Changing a minibinder against a cupin domain protein

The surface this binder covers is largely acidic: a helix lined with glutamates, together with strands and loops where more carboxylates lie among glycine, proline and threonine residues. It belongs to a cupin domain protein from the Terrabacteria group, and the binder is a three-helix minibinder of 76 residues.

Target sequence: MTGMSPAAGYRPTGSPTRFRDHGKRPYVVDIHEAAIANPNFRTAIWTGEYLQVTLMSINPGDEIGLEIHPDTDQFLRIEQGCGIVEMGRRPEQPEYIRQIGEDDAIMIPAGYYHNLTNTGHVPIKLYSIYAPPHHPRGTVHRTQEEAMEAEEHH

Starting binder sequence: NDEERNERFRARMRNKGASEEQIEIMVEVLDRIFELKKELKEVNEDGDDPERFDELREEKIAANRELRILMLEAQQ

Predicted complex (target, then binder):
Amino acid sequence: MTGMSPAAGYRPTGSPTRFRDHGKRPYVVDIHEAAIANPNFRTAIWTGEYLQVTLMSINPGDEIGLEIHPDTDQFLRIEQGCGIVEMGRRPEQPEYIRQIGEDDAIMIPAGYYHNLTNTGHVPIKLYSIYAPPHHPRGTVHRTQEEAMEAEEHH
Amino acid sequence: NDEERNERFRARMRNKGASEEQIEIMVEVLDRIFELKKELKEVNEDGDDPERFDELREEKIAANRELRILMLEAQQ
Repeated sequence: MTGMSPAAGYRPTGSPTRFRDHGKRPYVVDIHEAAIANPNFRTAIWTGEYLQVTLMSINPGDEIGLEIHPDTDQFLRIEQGCGIVEMGRRPEQPEYIRQIGEDDAIMIPAGYYHNLTNTGHVPIKLYSIYAPPHHPRGTVHRTQEEAMEAEEHH
Repeated sequence: NDEERNERFRARMRNKGASEEQIEIMVEVLDRIFELKKELKEVNEDGDDPERFDELREEKIAANRELRILMLEAQQ
């Protein structure tokens, strides 16, 4: 079975190194394994001057949430799960809709409204790169609700 | 709890200048979103009604888009 089942009982001890923001220092990580193990909606793991890497987990039937980054390009790589990505220049209706799954990369230009929805029955696990950085260094959003509240700052 | 979430949302929207009328409309949509999340979780855990799962998912996506648009309009 090439799919992934979360290992029962696994728990990183102390302050898990791969779930801390290591930005502005050299860092190497098995990012697939980190994305799979990430329990949070969003975990920033490396925030530099020019790019930011986050891990995300999106529960079945949930979504990232419609948003726009006027000055930041975003890259997403799907490590587990399947869904639909929507992009467009207006919030009312997407112009670009694609099904996505494992190993797909999604490029979202700055200034596009976008959303990713989990259409499957297991969490989507992914990592995302913002260029330039978008979230504060060390950001952790345990839930989508926390992420939405944080975005009130625009 | 739901009421605490709604009160935090109301406060944030007031700080952004939304009218009380706009806020009440947005809160109704927010309540519907959270009910849909609850139902989706239950249907997914049961695993035997994929058509219902798809319906709830589409409904929640539409509600979230509606809320985002209402919030953008309130900032005008």

Every structure here is predicted, and every binding outcome is computed from those structures rather than measured.

At the start, the binder's helix 1 faces target Glu149 and Glu152, while helix 2 reaches target Glu145, Pro60, Gly61 and His121. Helix 3 runs from the target's Gly61 loop past Leu66 and Glu86 to Pro91. Each mutant is made from, and compared with, the parent sequence, meaning the best design so far. All changes are in the binder.

1. N44S/R68G shortens Asn44, which rests on target Pro60 and hydrogen-bonds to His121, and removes the Arg68 side chain from target Leu66. Set against the parent sequence, this mutant is predicted to be a much weaker binder and is dropped. It has no reliable pose. Lost contacts or a helix loosened by glycine could be responsible.

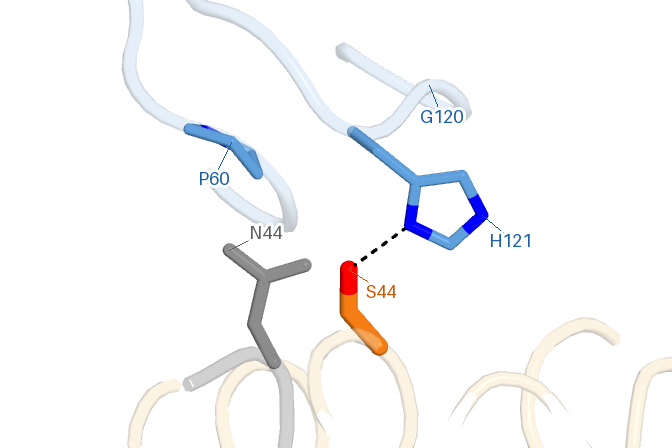
N44S near target Pro60, Gly120 and His121, with the old side chain gray, the new one orange and target residues blue. Each close-up shows one of several predicted models, with close polar atoms joined by dashes; some don't hold up in repeat predictions, and the text doesn't count them.

2. R57L/I61L alters helix 3, where Arg57 lies against target Gly61, Thr117 and Thr119, and Ile61 against Thr117. After these changes, the predicted affinity is about the same, and the parent sequence stays. Leu57 still meets Gly61 and Thr119, and Leu61 meets Thr117, suggesting that aliphatic packing can serve this patch without a charge.

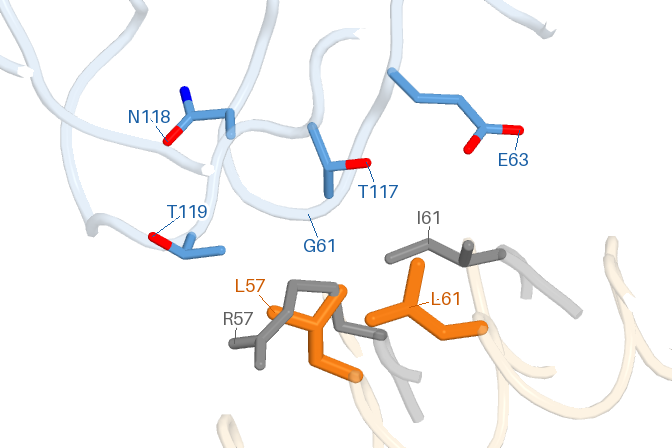
R57L/I61L near target Gly61, Glu63, Thr117 and Thr119.

3. R8H/I69V replaces Arg8, salt-bridged to target Glu149, and trims Ile69, which touches target Pro91 and Glu92. Grafting the pair onto the parent sequence greatly loosens its predicted grip, so neither is kept. The binder cannot be placed with confidence. Shorter, mostly neutral histidine may lose the bridge, and valine may fall short of the loop.

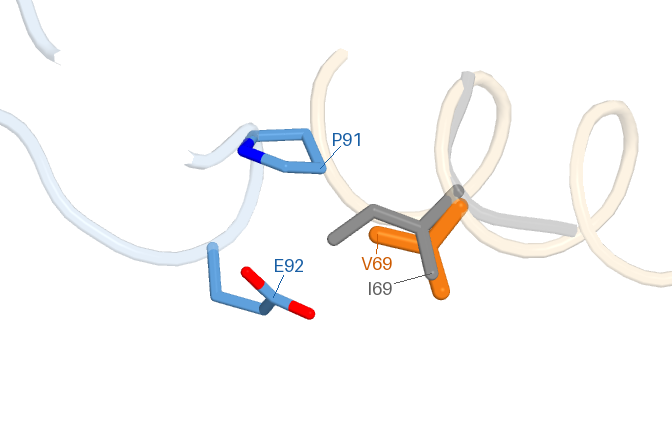
I69V, laid onto the parent's pose, beside target Pro91 and Glu92.

4. R65D/Q75S changes Arg65, which leans on target Leu66, pairs with Glu86 and hydrogen-bonds to the Pro91 backbone, along with Gln75, which has no steady contact. The mutant is predicted to be a far weaker binder than the parent sequence and is discarded. Its pose is uncertain, but an aspartate facing Glu86 is a plausible liability.

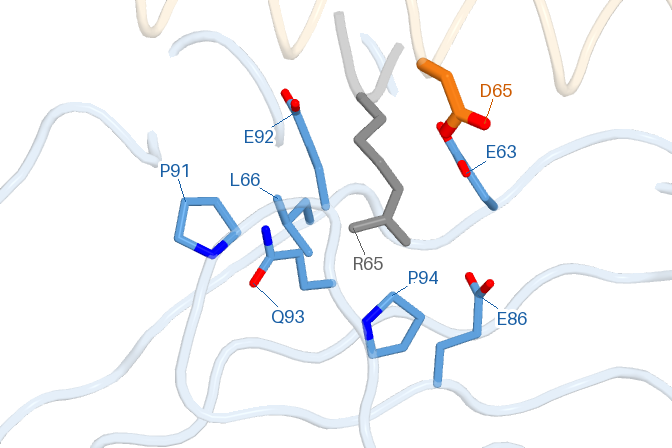
R65D among target Glu63, Leu66, Glu86, Pro91 and Glu92.

5. S19T adds a methyl group to a loop serine with no lasting target contact. Afterward, the computed affinity is essentially the same, and Ser19 stays. Threonine finds no partner either, which probably explains the result, although binder Arg5 now touches target Glu145.

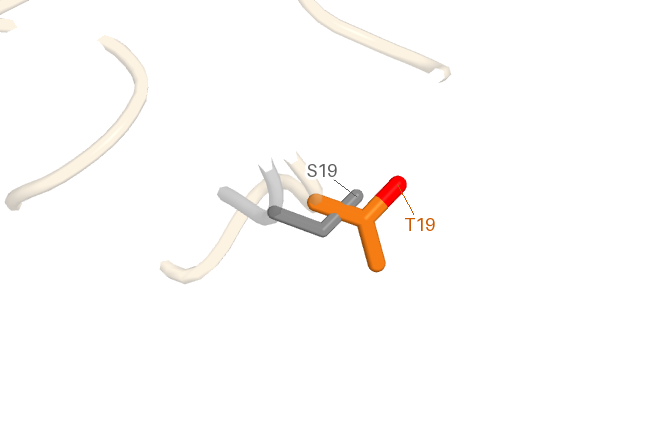
S19T, with no target residue close enough to draw.

6. R65N alone replaces the arginine that meets target Leu66, Glu86 and Pro91. On the parent sequence, it sharply loosens the modelled grip and is rejected. No dependable pose emerges. Since asparagine is neutral, the likely cause is the loss of arginine's reach and positive charge, which would also fit the aspartate mutant.

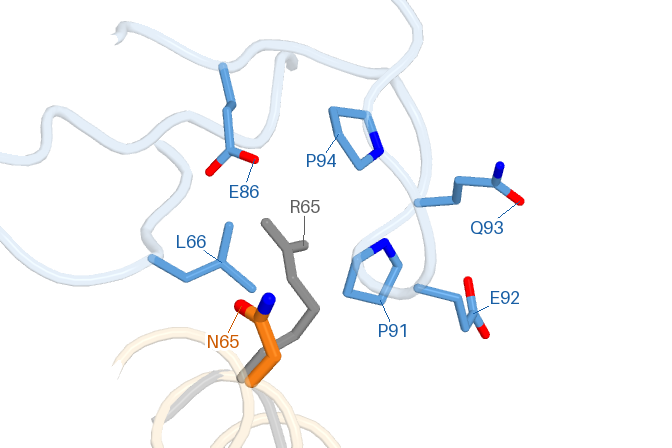
R65N, laid onto the parent's pose, near target Leu66, Glu86 and Pro91.

7. R12K/R68Q exchanges Arg12, which lies against and salt-bridges target Glu149 and Glu152, and Arg68, which rests on target Leu66. Compared with the parent sequence, the mutant is a weaker predicted binder and is set aside. Its placement is unresolved. Lysine may span the carboxylates less well than arginine's broad guanidinium group, or the charge lost at position 68 may matter.

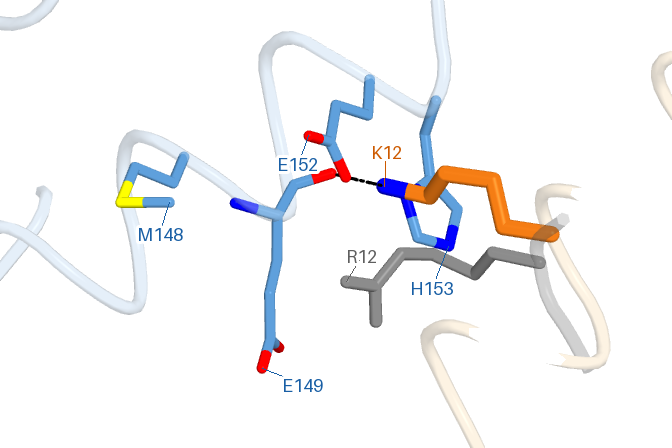
R12K beside target Met148, Glu149, Glu152 and His153.

8. K60T replaces a helix 3 lysine that hydrogen-bonds to the target's Gly61 backbone and pairs with Asp62. After K60T, the predicted affinity is higher, and this becomes the parent sequence. Thr60 sits against Gly61 and the pose shifts: binder Lys37 takes over Asp62, Ile61 reaches Gly61, and Arg5 touches target Glu145. Binder Leu40 leaves Gly61, while Asn44 loses its Pro60 contact and His121 hydrogen bond. A shorter, uncharged side chain may let helix 3 settle better on the glycine loop.

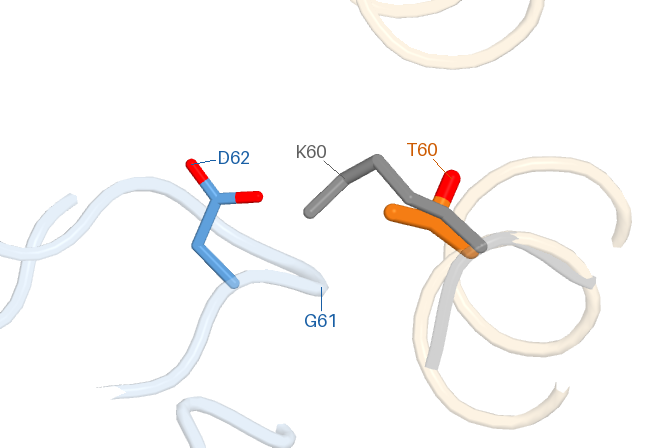
K60T near target Gly61 and Asp62, with the old binder laid onto the new pose.

9. D54A/I61N changes Asp54, now hydrogen-bonded to target His121, and Ile61, now covering target Gly61, Thr117 and Thr119. Adding both to the parent sequence greatly weakens its computed hold, and they are dropped. No trustworthy pose is found. Alanine cannot make the hydrogen bond, and polar asparagine probably packs less well than isoleucine or leucine.

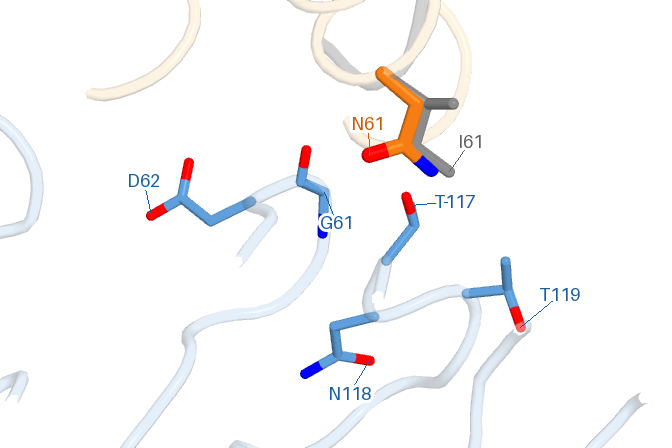
I61N, laid onto the parent's pose, near target Gly61, Thr117 and Thr119.

10. D54Q alone swaps the partner of target His121 for a longer, neutral amide. This mutant is expected to be a weaker binder than the parent sequence, so Asp54 stays. Gln54 makes no steady contact, and binder Arg8 loses a salt bridge to target Glu145. The short carboxylate seems better matched to the histidine.

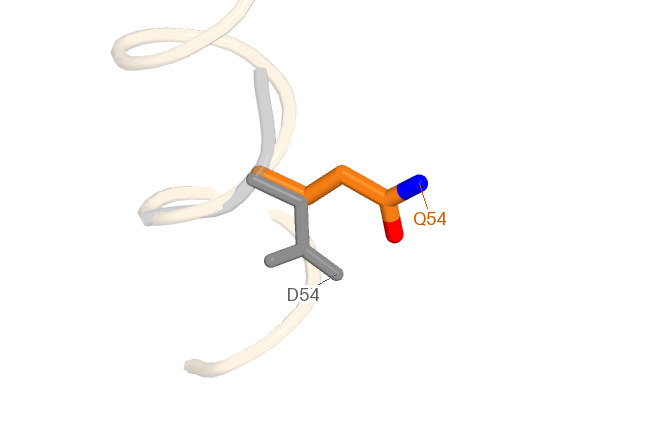
D54Q, with the old binder laid onto the new pose and no target residue close enough to draw.

11. M71K puts a positive charge late in helix 3, where methionine has no stable target contact. After M71K, the predicted affinity is much higher, and the change joins the parent sequence. Lys71 forms a salt bridge with target Glu152. The likely benefit is that helix 3 gains a tie to the acidic helix without giving up another contact.

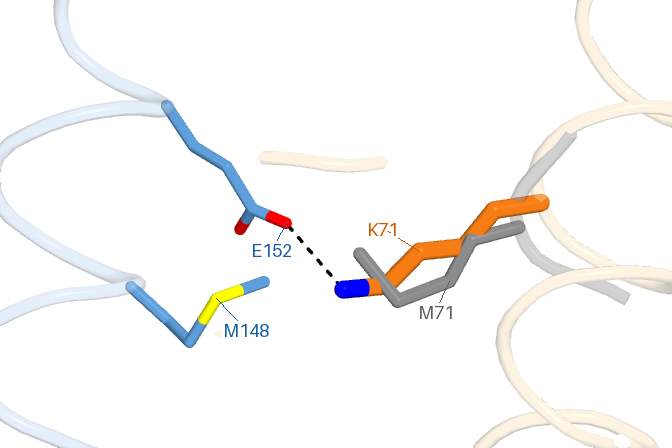
M71K beside target Met148 and Glu152.

12. R68P replaces an arginine that now pairs with target Glu63 while resting on Leu66. Grafting it onto the parent sequence severely loosens the predicted grip, so Arg68 is retained. The binder has no convincing placement. Proline removes the charge and probably distorts helix 3, since it cannot donate a backbone hydrogen bond.

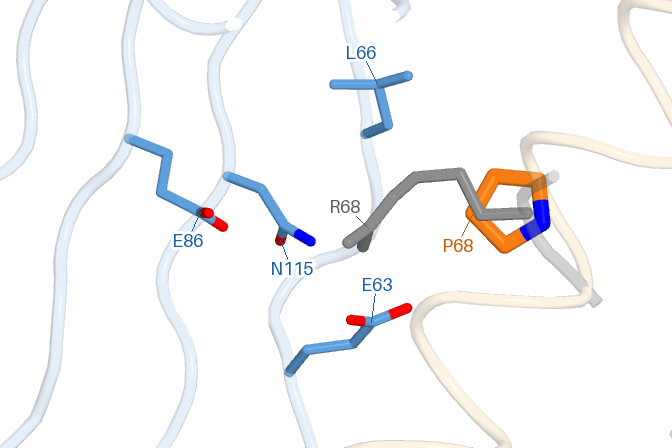
R68P near target Glu63, Leu66, Glu86 and Asn115.

13. T60L/N64R enlarges Thr60, which touches target Gly61, and Asn64, which hydrogen-bonds to that glycine's backbone and lies against Glu63. Set against the parent sequence, the mutant is a far weaker binder in the prediction and is discarded. Leu60 stays on Gly61. Arg64 trades the backbone bond for a salt bridge to target Asp62, which binder Lys37 loses. Binder Arg65 and Arg68 gain bridges to target Glu92, while Leu72 leaves target Leu66. Extra salt bridges may not compensate for a disturbed fit along the helix.

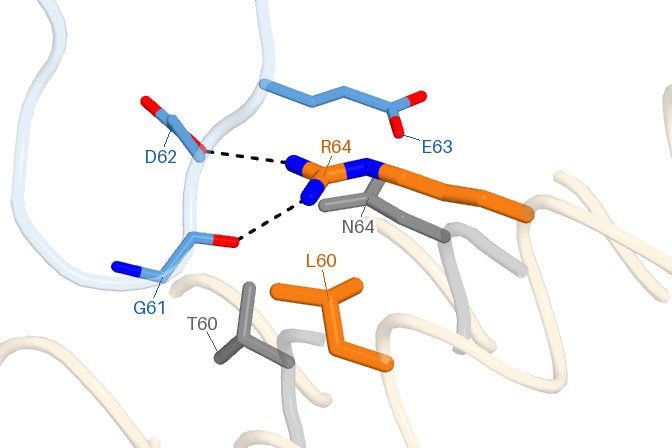
T60L/N64R beside target Gly61, Asp62 and Glu63.

14. M13W/T60L combines the same replacement of Thr60, over target Gly61, with a change at Met13, which only grazes target Glu152. After both, the computed affinity is higher, and they enter the parent sequence. Trp13 lies against Glu152 and hydrogen-bonds to it, Leu60 covers Gly61, and binder Arg65 regains its bridge to target Glu86. The indole's contacts may help, though neither change is tested alone. Leucine is evidently tolerated here, which points toward Arg64 as the previous mutant's problem.

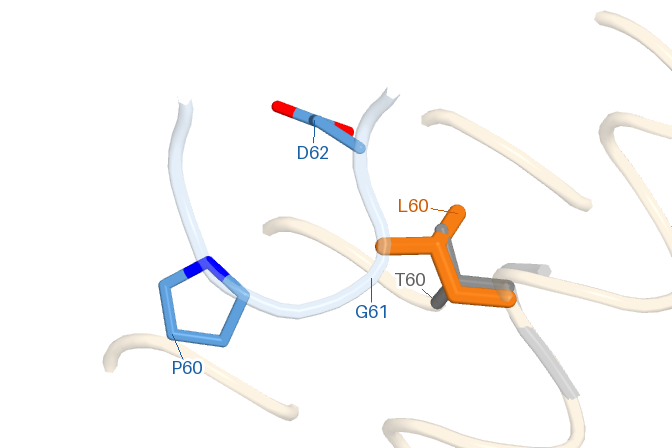
T60L beside target Pro60, Gly61 and Asp62.

15. L30R/P50L changes Leu30 in helix 2 and Pro50 in helix 3, neither in steady contact with the target. Placing them on the parent sequence loosens its modelled grip, and they are left out. The new residues do not engage the target either, so the contacts do not explain the loss.

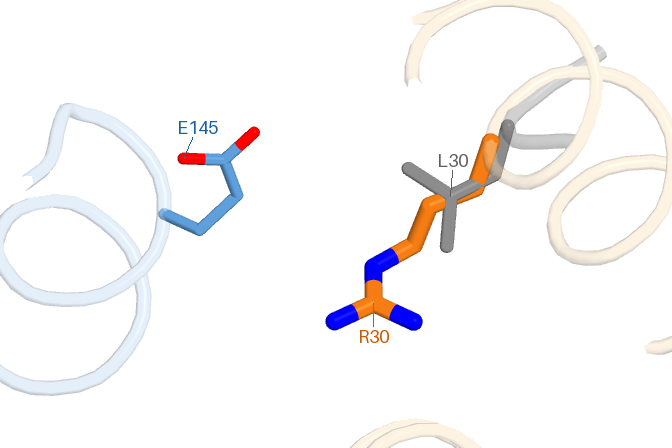
L30R near target Glu145.

16. D31K reverses the charge of a helix 2 residue with no regular target partner. The mutant is predicted to be a roughly equivalent binder, and the parent sequence stands. Lys31 also lacks a partner, though binder Arg5 touches target Glu145. Positive charge seems to add little without a carboxylate in reach.

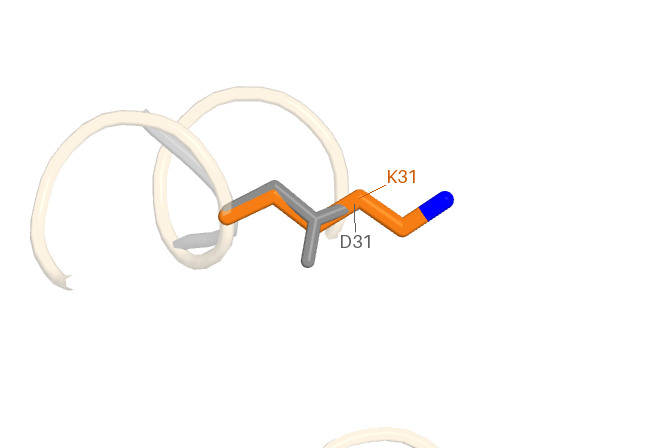
D31K, with no target residue near enough to show.

17. R8E/R12S replaces Arg8, paired with target Glu149, and Arg12, paired with Glu149 and Glu152. After these changes, the predicted affinity is lower, and both arginines stay. Glu8 sits near the like-charged Glu149, and Ser12 makes no steady contact. Binder Trp13 loses its hold on Glu152, and Lys16 its bond to that residue's backbone. Repulsion and lost bridges probably combine to loosen helix 1.

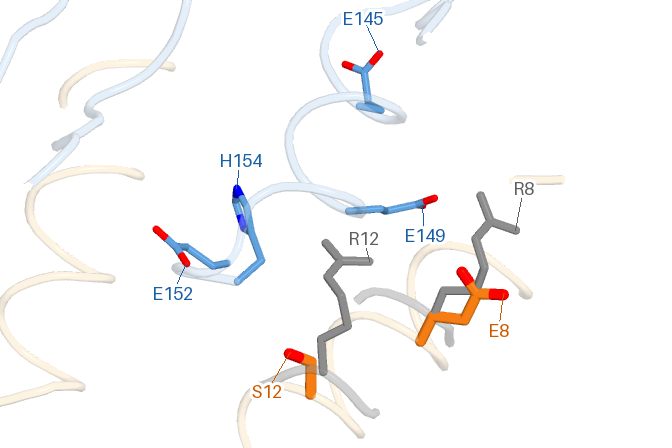
R8E/R12S near target Glu145, Glu149, Glu152 and His154.

The best design overall is mutant 14, which carries M13W/K60L/M71K relative to the start. It is predicted to bind far more strongly than the starting design, and its interface is modelled with confidence.

Final binder sequence: NDEERNERFRARWRNKGASEEQIEIMVEVLDRIFELKKELKEVNEDGDDPERFDELREELIAANRELRILKLEAQQ

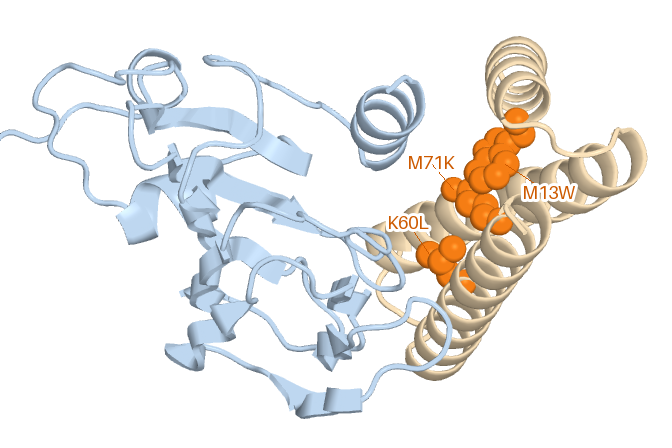
The final complex, with the target pale blue, the binder pale orange and the side chains of M13W/K60L/M71K as orange spheres.

The predictions favor long, positive side chains placed where they reach the target's carboxylates. On the acidic helix, binder Arg8 and Arg12 serve Glu149, while Arg12, Lys16 and Lys71 gather at Glu152, joined by the indole of Trp13. Elsewhere, binder Lys37 pairs with target Asp62, Arg65 with Glu86, and Arg68 with Glu63 and Glu86. Single changes give the clearest support to Arg65 and Lys71.

Around target Gly61, Thr117 and Thr119, the predictions favor close, uncharged packing: threonine or leucine at binder position 60, an aliphatic residue at 61, and a compact hydrogen-bonding asparagine at 64. Binder Asp54 suits target His121, while Phe53 and Leu72 provide hydrophobic contact toward either end of helix 3. The changes to avoid are short or acidic replacements for the salt-bridging arginines, proline and probably glycine in the contacting stretch of helix 3, and probably a polar residue at 61 or a bulky one at 64.